Student: How does a binder grip a surface where charged side chains crowd around aromatic rings and a stretch of strand? Each polar group it buries loses water and needs a new partner. Our target is a TerB family tellurite resistance protein from Bacillota, and our binder is a nanobody.

Target: MDFFSKDQSFHTSSKYEPIYQFFNTKYKIGYKDLFLVCAAIGAKNDKRTQPLDQKGREFRSSFFSDKERKLVYSIILNDEEKGKNLESFSNSEFPKVARKLLQEYAEGGMDLLIEKVFKEKWNGHSLDDDHDRYEIDLLKYILADYKEVPF

Starting nanobody: QVQLVESGGGLVQAGGSLRLSCAASGLTFSNYFMGWFRQAPGKEREFVAAIDSDGRTAYADSVKGRFTISRDNSKNTQYLQMNSLKPEDTAVYYCAAGDPDVTIRPEDFDYWGQGTQVTVSS

This is the structural model for those sequences.
């Protein structure tokens, strides 16, 4: 199984572009990095959301580090719906399924961050720029979420 | 001041080959995401190929298997080897450099060359 032998194009949703751009501009957190964080949060919480669109930022799977690739495989293999059927996917089908799954988990993960972390600081269009602790807030949420992992 | 200078463009018959070069001054390629874009008349600038600081590569589907991007950090230069050229490859080709956590949209690259014309005759 070699998802990363063929380059895949991933997109963020335009729905959350202001959040991706805010973290990139203010904290120098890359779009790929925040996307993967959101995908991990979504996967850990079994939260998938159909992305609004694919008009956000585009990045390619060929640029994932070895650690990022391992994270992606762990997300895909642990999915109860698609992971159960992993052997049935051809080399041409598996990358498409994995791309869709990652994008759904990333959208779902961002939904959770809005619900649990950003809350009223997200007004539907922008994050409250007077707040300067979003990076710390995100880290605290991630640490608390992982301590609750049943594994 | 940062400058990217493309060279190697020209006229070639379909099925032929060209090698484009992009030399940089004022920045160190080893710290940057490097790419090639192209723009045909009346069309938007489109992604062709990219290479990261670790040598990982990506290609547009339309050029995959025919084009090869590479870099030589000791010469502060990147290259695009273009084989099996087709008339639809005719465009101005631009060298670009940007943030290592790259999206591949043209607006996400910080530095651009002036472009080199590639014309593929049928």
């Amino acid at each position: 199984m070699d998802f990363f032998s063929k380059d895949q194009s991933f997109h963020t949703s335009s729905k959350y572009e202001p959040i991706y751009q805010f973290f990139n501009t203010k904290y120098k957190i890359g779009y790929k990095d925040l996307f993967l964080v959101c995908a991990a949060i979504g996967a850990k919480n079994d939260k998938r959301t159909q992305p609004l669109d694919q008009k956000g930022r585009e990045f390619r799977s060929s640029f994932f580090s070895d650690k990022e690739r391992k994270l992606v495989y762990s997300i895909i293999l642990n999915d109860e719906e698609k992971g159960k059927n992993l052997e049935s996917f051809s080399n041409s089908e598996f990358p498409k399924v994995a791309r869709k799954l990652l994008q759904e988990y990333a959208e779902g993960g961002m939904d959770l961050l809005i619900e649990k972390v950003f809350k009223e600081k997200w007004n539907g269009h922008s994050l409250d720029d007077d707040h300067d602790r979003y990076e710390i807030d995100l880290l605290k949420y991630i640490l608390a979420d992982y301590k609750e992992v049943p594994f | 001041q940062v400058q990217l200078v493309e060279s190697g463009g020209g006229l070639v018959q379909a099925g032929g080959s060209l090698r484009l070069s992009c030399a940089a001054s004022g920045l160190t390629f080893s710290n940057y995401f490097m790419g090639w874009f192209r723009q045909a008349p009346g069309k938007e600038r489109e992604f062709v190929a990219a290479i990261d600081s670790d040598g990982r590569t990506a290609y547009a589907d339309s050029v995959k298997g025919r084009f090869t991007i590479s870099r030589d950090n000791s010469k502060n230069t990147q290259y695009l080897q273009m084989n099996s050229l087709k008339p639809e490859d005719t465009a101005v080709y631009y060298c670009a450099a940007g943030d290592p956590d790259v999206t591949i949209r043209p607006e996400d690259f910080d530095y651009w060359g002036q472009g080199t014309q590639v014309t593929v005759s049928s």

Tutor: All the structures and binding effects here are computed, not measured. Numbering runs sequentially along each chain, with no antibody scheme. Every substitution is in the binder, and each trial is compared with the parent sequence, the best design so far.

Student: Is the target predicted to be bound less tightly after D101->K in CDR3?

Tutor: No, more tightly. The starting design has no reliable placement, whereas K101 now brushes the target's K28, G30, Y31 and D33. Reversing the charge may suit D33, but such light contacts hardly explain the gain. This becomes the parent sequence.

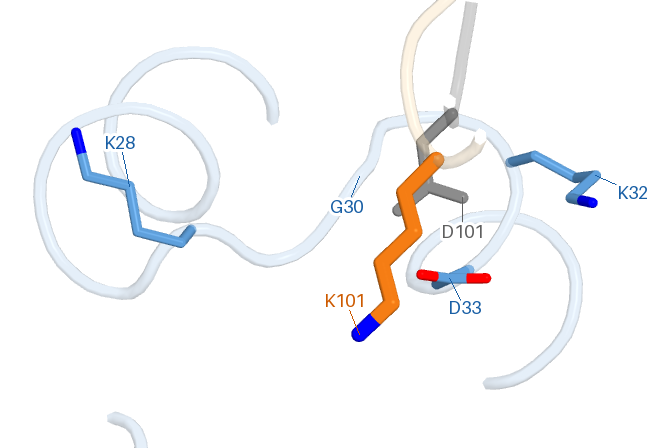
Binder D101->K near target K28, G30, K32 and D33, with the old side chain gray, the new one orange and the target blue. The close-ups each come from a single predicted structure, whose polar contacts are dashed; the description keeps to bonds found in a majority of the models.

Student: Would N31->S in CDR1 with V102->T in CDR3 leave predicted binding unaffected?

Tutor: No, it rises, and both are carried forward. One shortens a polar side chain and the other swaps a methyl for a hydroxyl. Neither position touches the target steadily before or after, so contacts leave this unexplained.

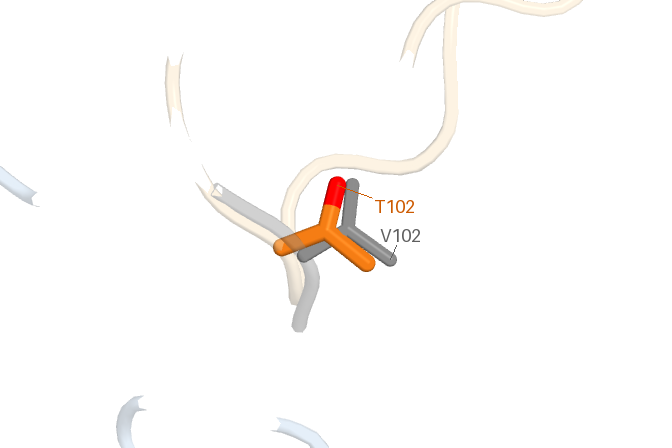
Binder V102->T, with no target residue close enough to draw.

Student: Would you expect R56->S in CDR2 with T103->I in CDR3 to destabilise the complex?

Tutor: Yes, severely, and the variant has no dependable pose. In the parent, R56 lies against the target's F63 and forms a salt bridge with D66, despite the positive R69 nearby. T103 rests on the target's Y31, R57 and E58. Serine cannot make that bridge and isoleucine adds greasy bulk, so either could be responsible.

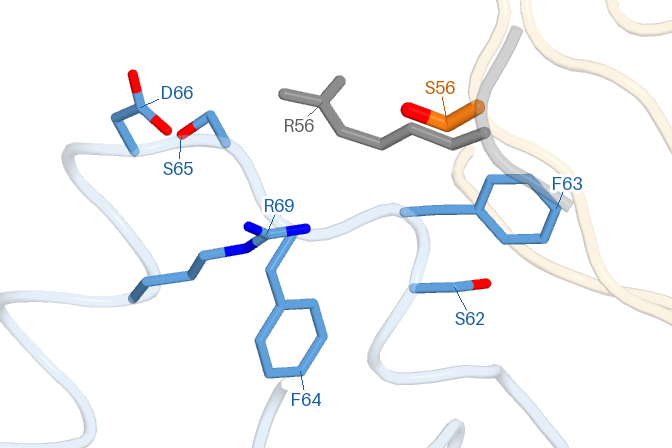
Binder R56->S beside target F63, D66 and R69.

Student: Relative to the parent sequence, is A58->H, I104->Y and D108->Y a tighter or looser predicted binder?

Tutor: Far looser, with no settled placement. A58 in CDR2 sits against the target's R60 and F63. In CDR3, I104 contacts the target's E58 and R60 and hydrogen-bonds to E58 backbone to backbone, while D108 pairs with the target's R57. The rings probably crowd the interface, and tyrosine cannot replace that salt bridge.

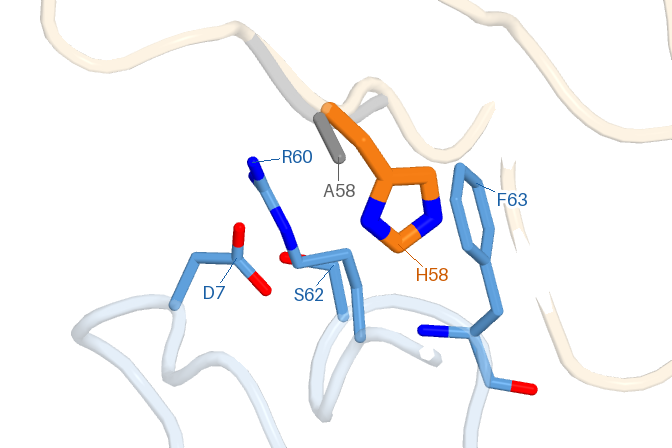
Binder A58->H, overlaid on the earlier pose, near target D7, R60, S62 and F63.

Student: Give me a call on R56->Y, T57->V and R105->K: keep, cut or indifferent?

Tutor: Cut; predicted binding worsens greatly and the pose becomes uncertain. Tyrosine lacks the charge R56 offers the target's D66. The binder's T57 bonds to the target's S62 through backbone, which valine could in principle preserve. R105 in CDR3 leans on the target's R57, like charge against like, and lysine would not relieve that.

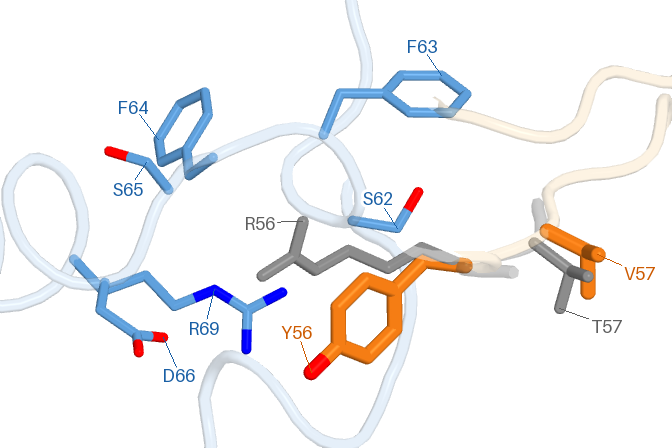
Binder R56->Y and T57->V beside target S62, F63, D66 and R69.

Student: Will the modelled grip weaken after A50->D, T103->R and I104->L?

Tutor: Yes, greatly, leaving no convincing pose. A50 in CDR2 touches the target's F63, a costly place to bury a charge. Arginine at 103 would bring bulk and positive charge beside the target's R57. Leucine is the mildest change at first sight, but the effects cannot be separated here.

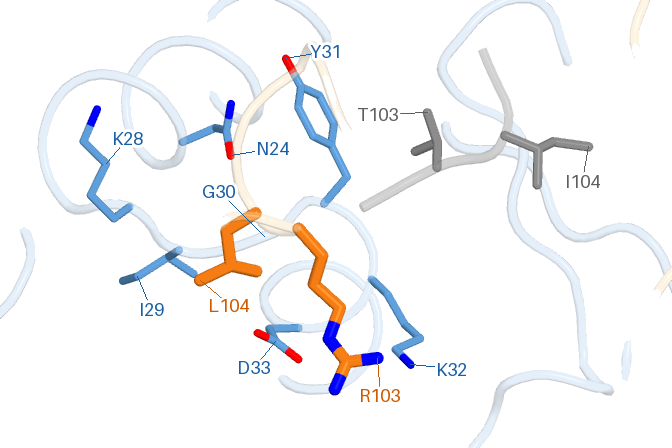
Binder T103->R and I104->L, overlaid on the earlier pose, near target K28, G30, Y31 and K32.

Student: Is it true that T103->S, I104->V and R105->Y would leave predicted binding unchanged?

Tutor: No, it drops sharply and no clear placement remains. These neighbours all lie along the target's R57 to R60 strand. Trimming two side chains while putting a ring on the next may spoil their joint fit.

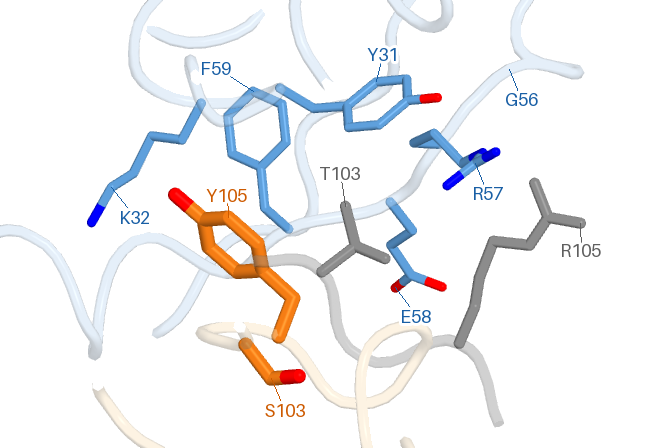
Binder T103->S and R105->Y, overlaid on the earlier pose, near target Y31, R57 and E58.

Student: Would you expect the reversal K101->D to destabilise the complex?

Tutor: Yes, it is likely destabilised. K101 only grazes the target's G30 in this parent, while aspartate grazes N24, G30, Y31 and K32. Touching more residues need not help. This lone substitution supports lysine over aspartate, though the faint contacts do not say why.

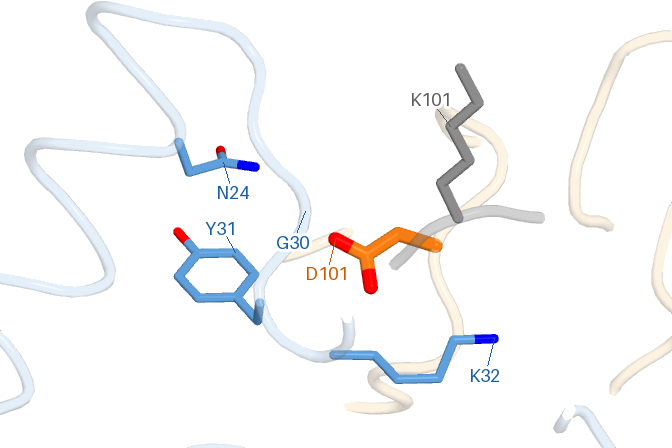
Binder K101->D near target N24, G30, Y31 and K32.

Student: Is the F33->V, T57->R and K101->G variant predicted to be tighter or looser than its parent?

Tutor: Much looser, and it cannot be placed reliably. The binder's F33 in CDR1 meets the target's F63, and valine would shrink that aromatic contact. Arginine also adds bulk and charge where T57 meets the target's S62, and glycine removes the lysine near its G30. Any could contribute.

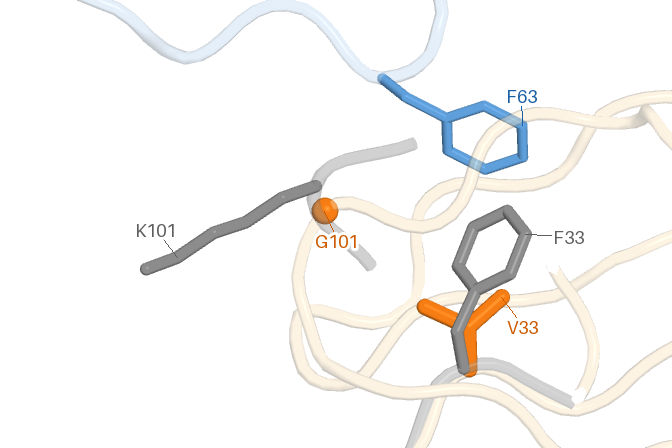
Binder F33->V and K101->G, overlaid on the earlier pose, with target F63.

Student: What is your call on F33->H, D52->S and K101->R?

Tutor: Cut; computed binding is far worse, with no trustworthy pose. The binder's F33 and D52, the latter in CDR2, both border the target's F63. A more polar ring and a shorter neighbour may enclose it poorly. Arginine keeps the charge at 101, but its own effect is unknown.

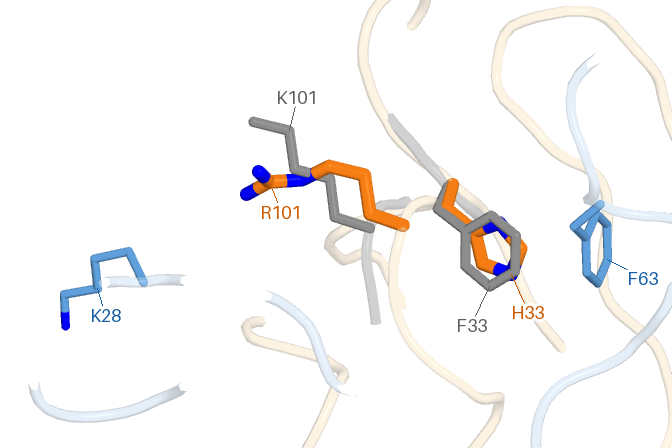
Binder F33->H and K101->R, overlaid on the earlier pose, with target K28 and F63.

Student: Is the target expected to be held less tightly after T103->S and I104->L?

Tutor: No, about equally tightly, so the parent sequence stays. S103 keeps the target's R57 but loses Y31 and E58. L104 stops packing against the target's E58, yet retains the backbone hydrogen bond to it and the contact with R60. That suggests the backbone pairing matters more than the exact side chains, and shifts suspicion to the other substitutions that accompany these two in earlier trials.

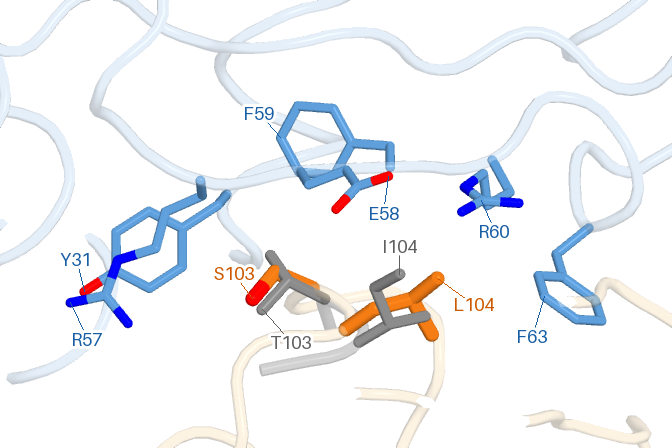
Binder T103->S and I104->L beside target Y31, R57, E58 and R60.

Student: Would K101->A alone leave predicted binding unaffected?

Tutor: No, it drops. Alanine loses the light touch on the target's G30. The binder's K64 also no longer sits near the target's R60, but separating like charges should, if anything, help. Since both alanine and aspartate fall short, lysine's reach or charge may be useful.

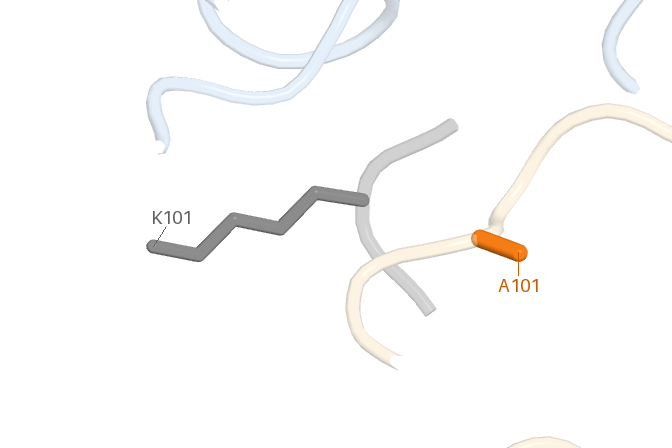
Binder K101->A, with the old binder overlaid on the new pose and no target residue close enough to draw.

Student: Would you expect T103->G with R105->P to destabilise the complex?

Tutor: Yes, strongly, and the placement becomes unreliable. Glycine removes the side chain resting on the target's Y31, R57 and E58, while proline restricts the backbone and lacks an amide hydrogen. They flank the binder's I104, so they may disturb its pairing with E58.

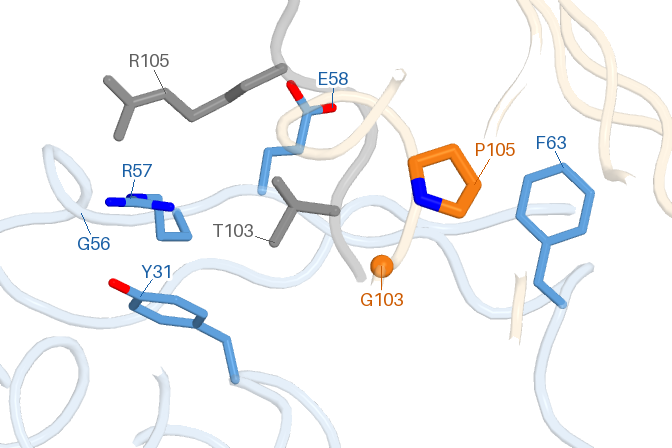
Binder T103->G and R105->P, overlaid on the earlier pose, near target Y31, R57 and E58.

Student: Does A50->P with Y59->F give a tighter or a looser predicted binder?

Tutor: Far looser, without a firm pose. Y59 in CDR2 bonds to the target's R60 through backbone, which losing a hydroxyl need not prevent. Proline could distort the binder strand that holds position 50 against the target's F63, though it is not tested alone.

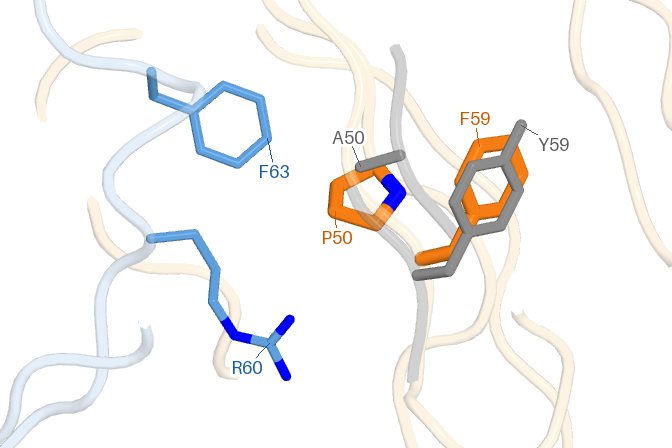
Binder A50->P and Y59->F with target R60 and F63.

Student: Keep, cut or indifferent for F33->G with A58->Y?

Tutor: Cut; predicted binding falls steeply and no pose is convincing. Both positions touch the target's F63. Glycine removes a ring from one side, while tyrosine forces one in where alanine fits against the target's R60 and F63. The pair plausibly leaves both a gap and a clash.

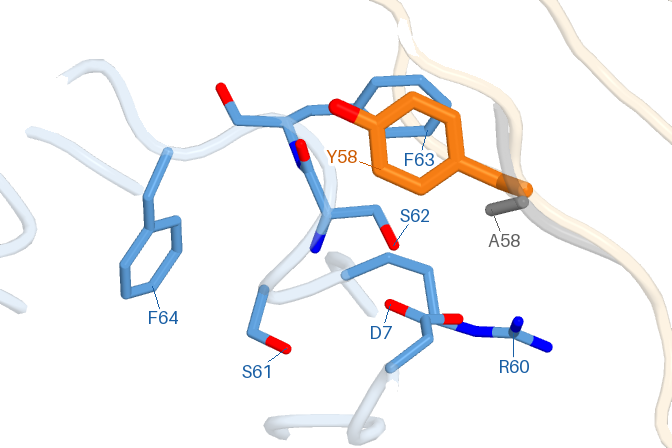
Binder A58->Y, overlaid on the earlier pose, near target D7, R60, S62 and F63.

Student: Will predicted binding be less tight after G98->R, P100->S and R105->N, all in CDR3?

Tutor: No, much tighter, and this becomes the parent sequence. N105 still rests on the target's R57, now without the like charge, and adds a hydrogen bond to the backbone of E58. The binder's K101 settles onto the target's G30, and D108 packs against R57. Asparagine offers an appealing explanation, but positions 98 and 100, though without steady contacts before or after, could reshape the loop. The credit belongs to the set.

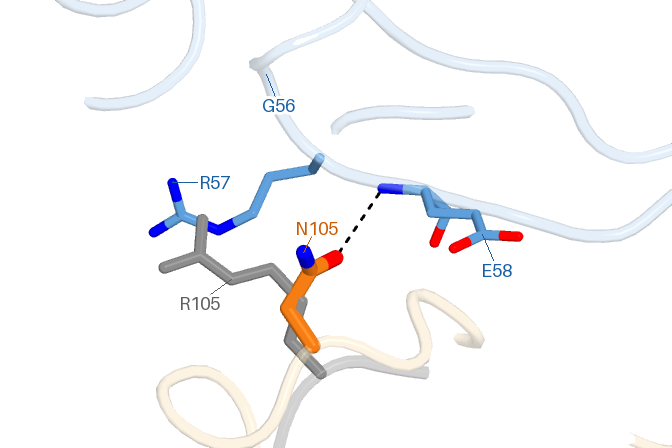
Binder R105->N beside target G56, R57 and E58.

Student: Is it true that R56->Q with T57->V would leave predicted binding unaffected?

Tutor: No, it drops heavily, although a pose survives. V57 keeps the backbone bond to the target's S62. Q56 still touches the target's F63 but loses S62 and the D66 salt bridge, and the new K101 and D108 packing disappears too. Losing the bridge seems to outweigh any relief from the target's R69, but valine may share the blame.

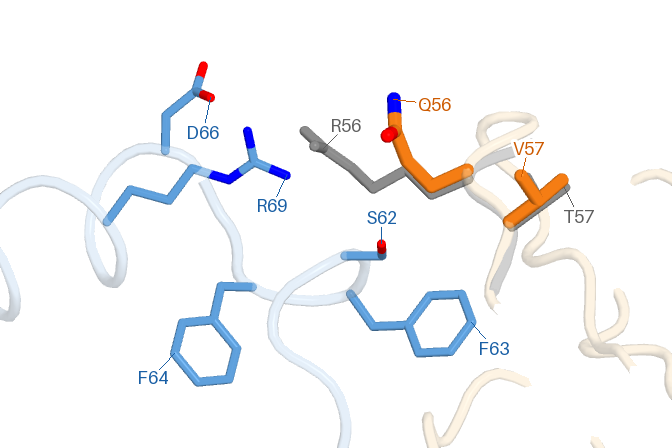
Binder R56->Q and T57->V beside target S62, F63, D66 and R69.

Student: Which design comes out best overall?

Tutor: The one carrying N31->S, G98->R, P100->S, D101->K, V102->T and R105->N. It has a confidently modelled interface and is predicted to bind far better than the start.

Final nanobody: QVQLVESGGGLVQAGGSLRLSCAASGLTFSSYFMGWFRQAPGKEREFVAAIDSDGRTAYADSVKGRFTISRDNSKNTQYLQMNSLKPEDTAVYYCAARDSKTTINPEDFDYWGQGTQVTVSS

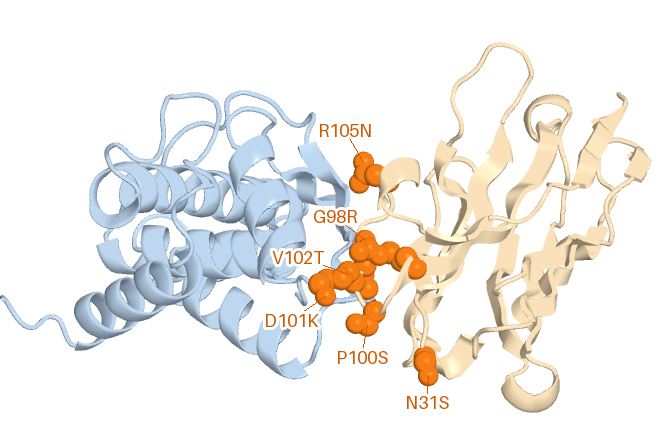
The whole final complex, with the target pale blue, the binder pale orange and side chains that differ from the start as orange spheres.

Student: So what does this target want from a binder?

Tutor: The predictions favor a close enclosure of the target's F63, with an aromatic F33 and small A50 and A58, joined by the binder's D52, R56 and T102. They also favor opposite charges, binder R56 with target D66 and binder D108 with target R57, and lysine at 101 by the target's G30.

Backbone hydrogen bonds link binder T57 to target S62, Y59 to R60, and I104 and N105 to E58. Along that strand, the predictions favor a small polar residue at 103, isoleucine or leucine at 104, and a neutral amide at 105.

They argue against bulk at 58, charge or proline at 50, shrinking F33, losing either salt bridge, and glycine or proline beside 104. Most of those warnings come from combined substitutions, so they are less certain for any one position than the preference for K101.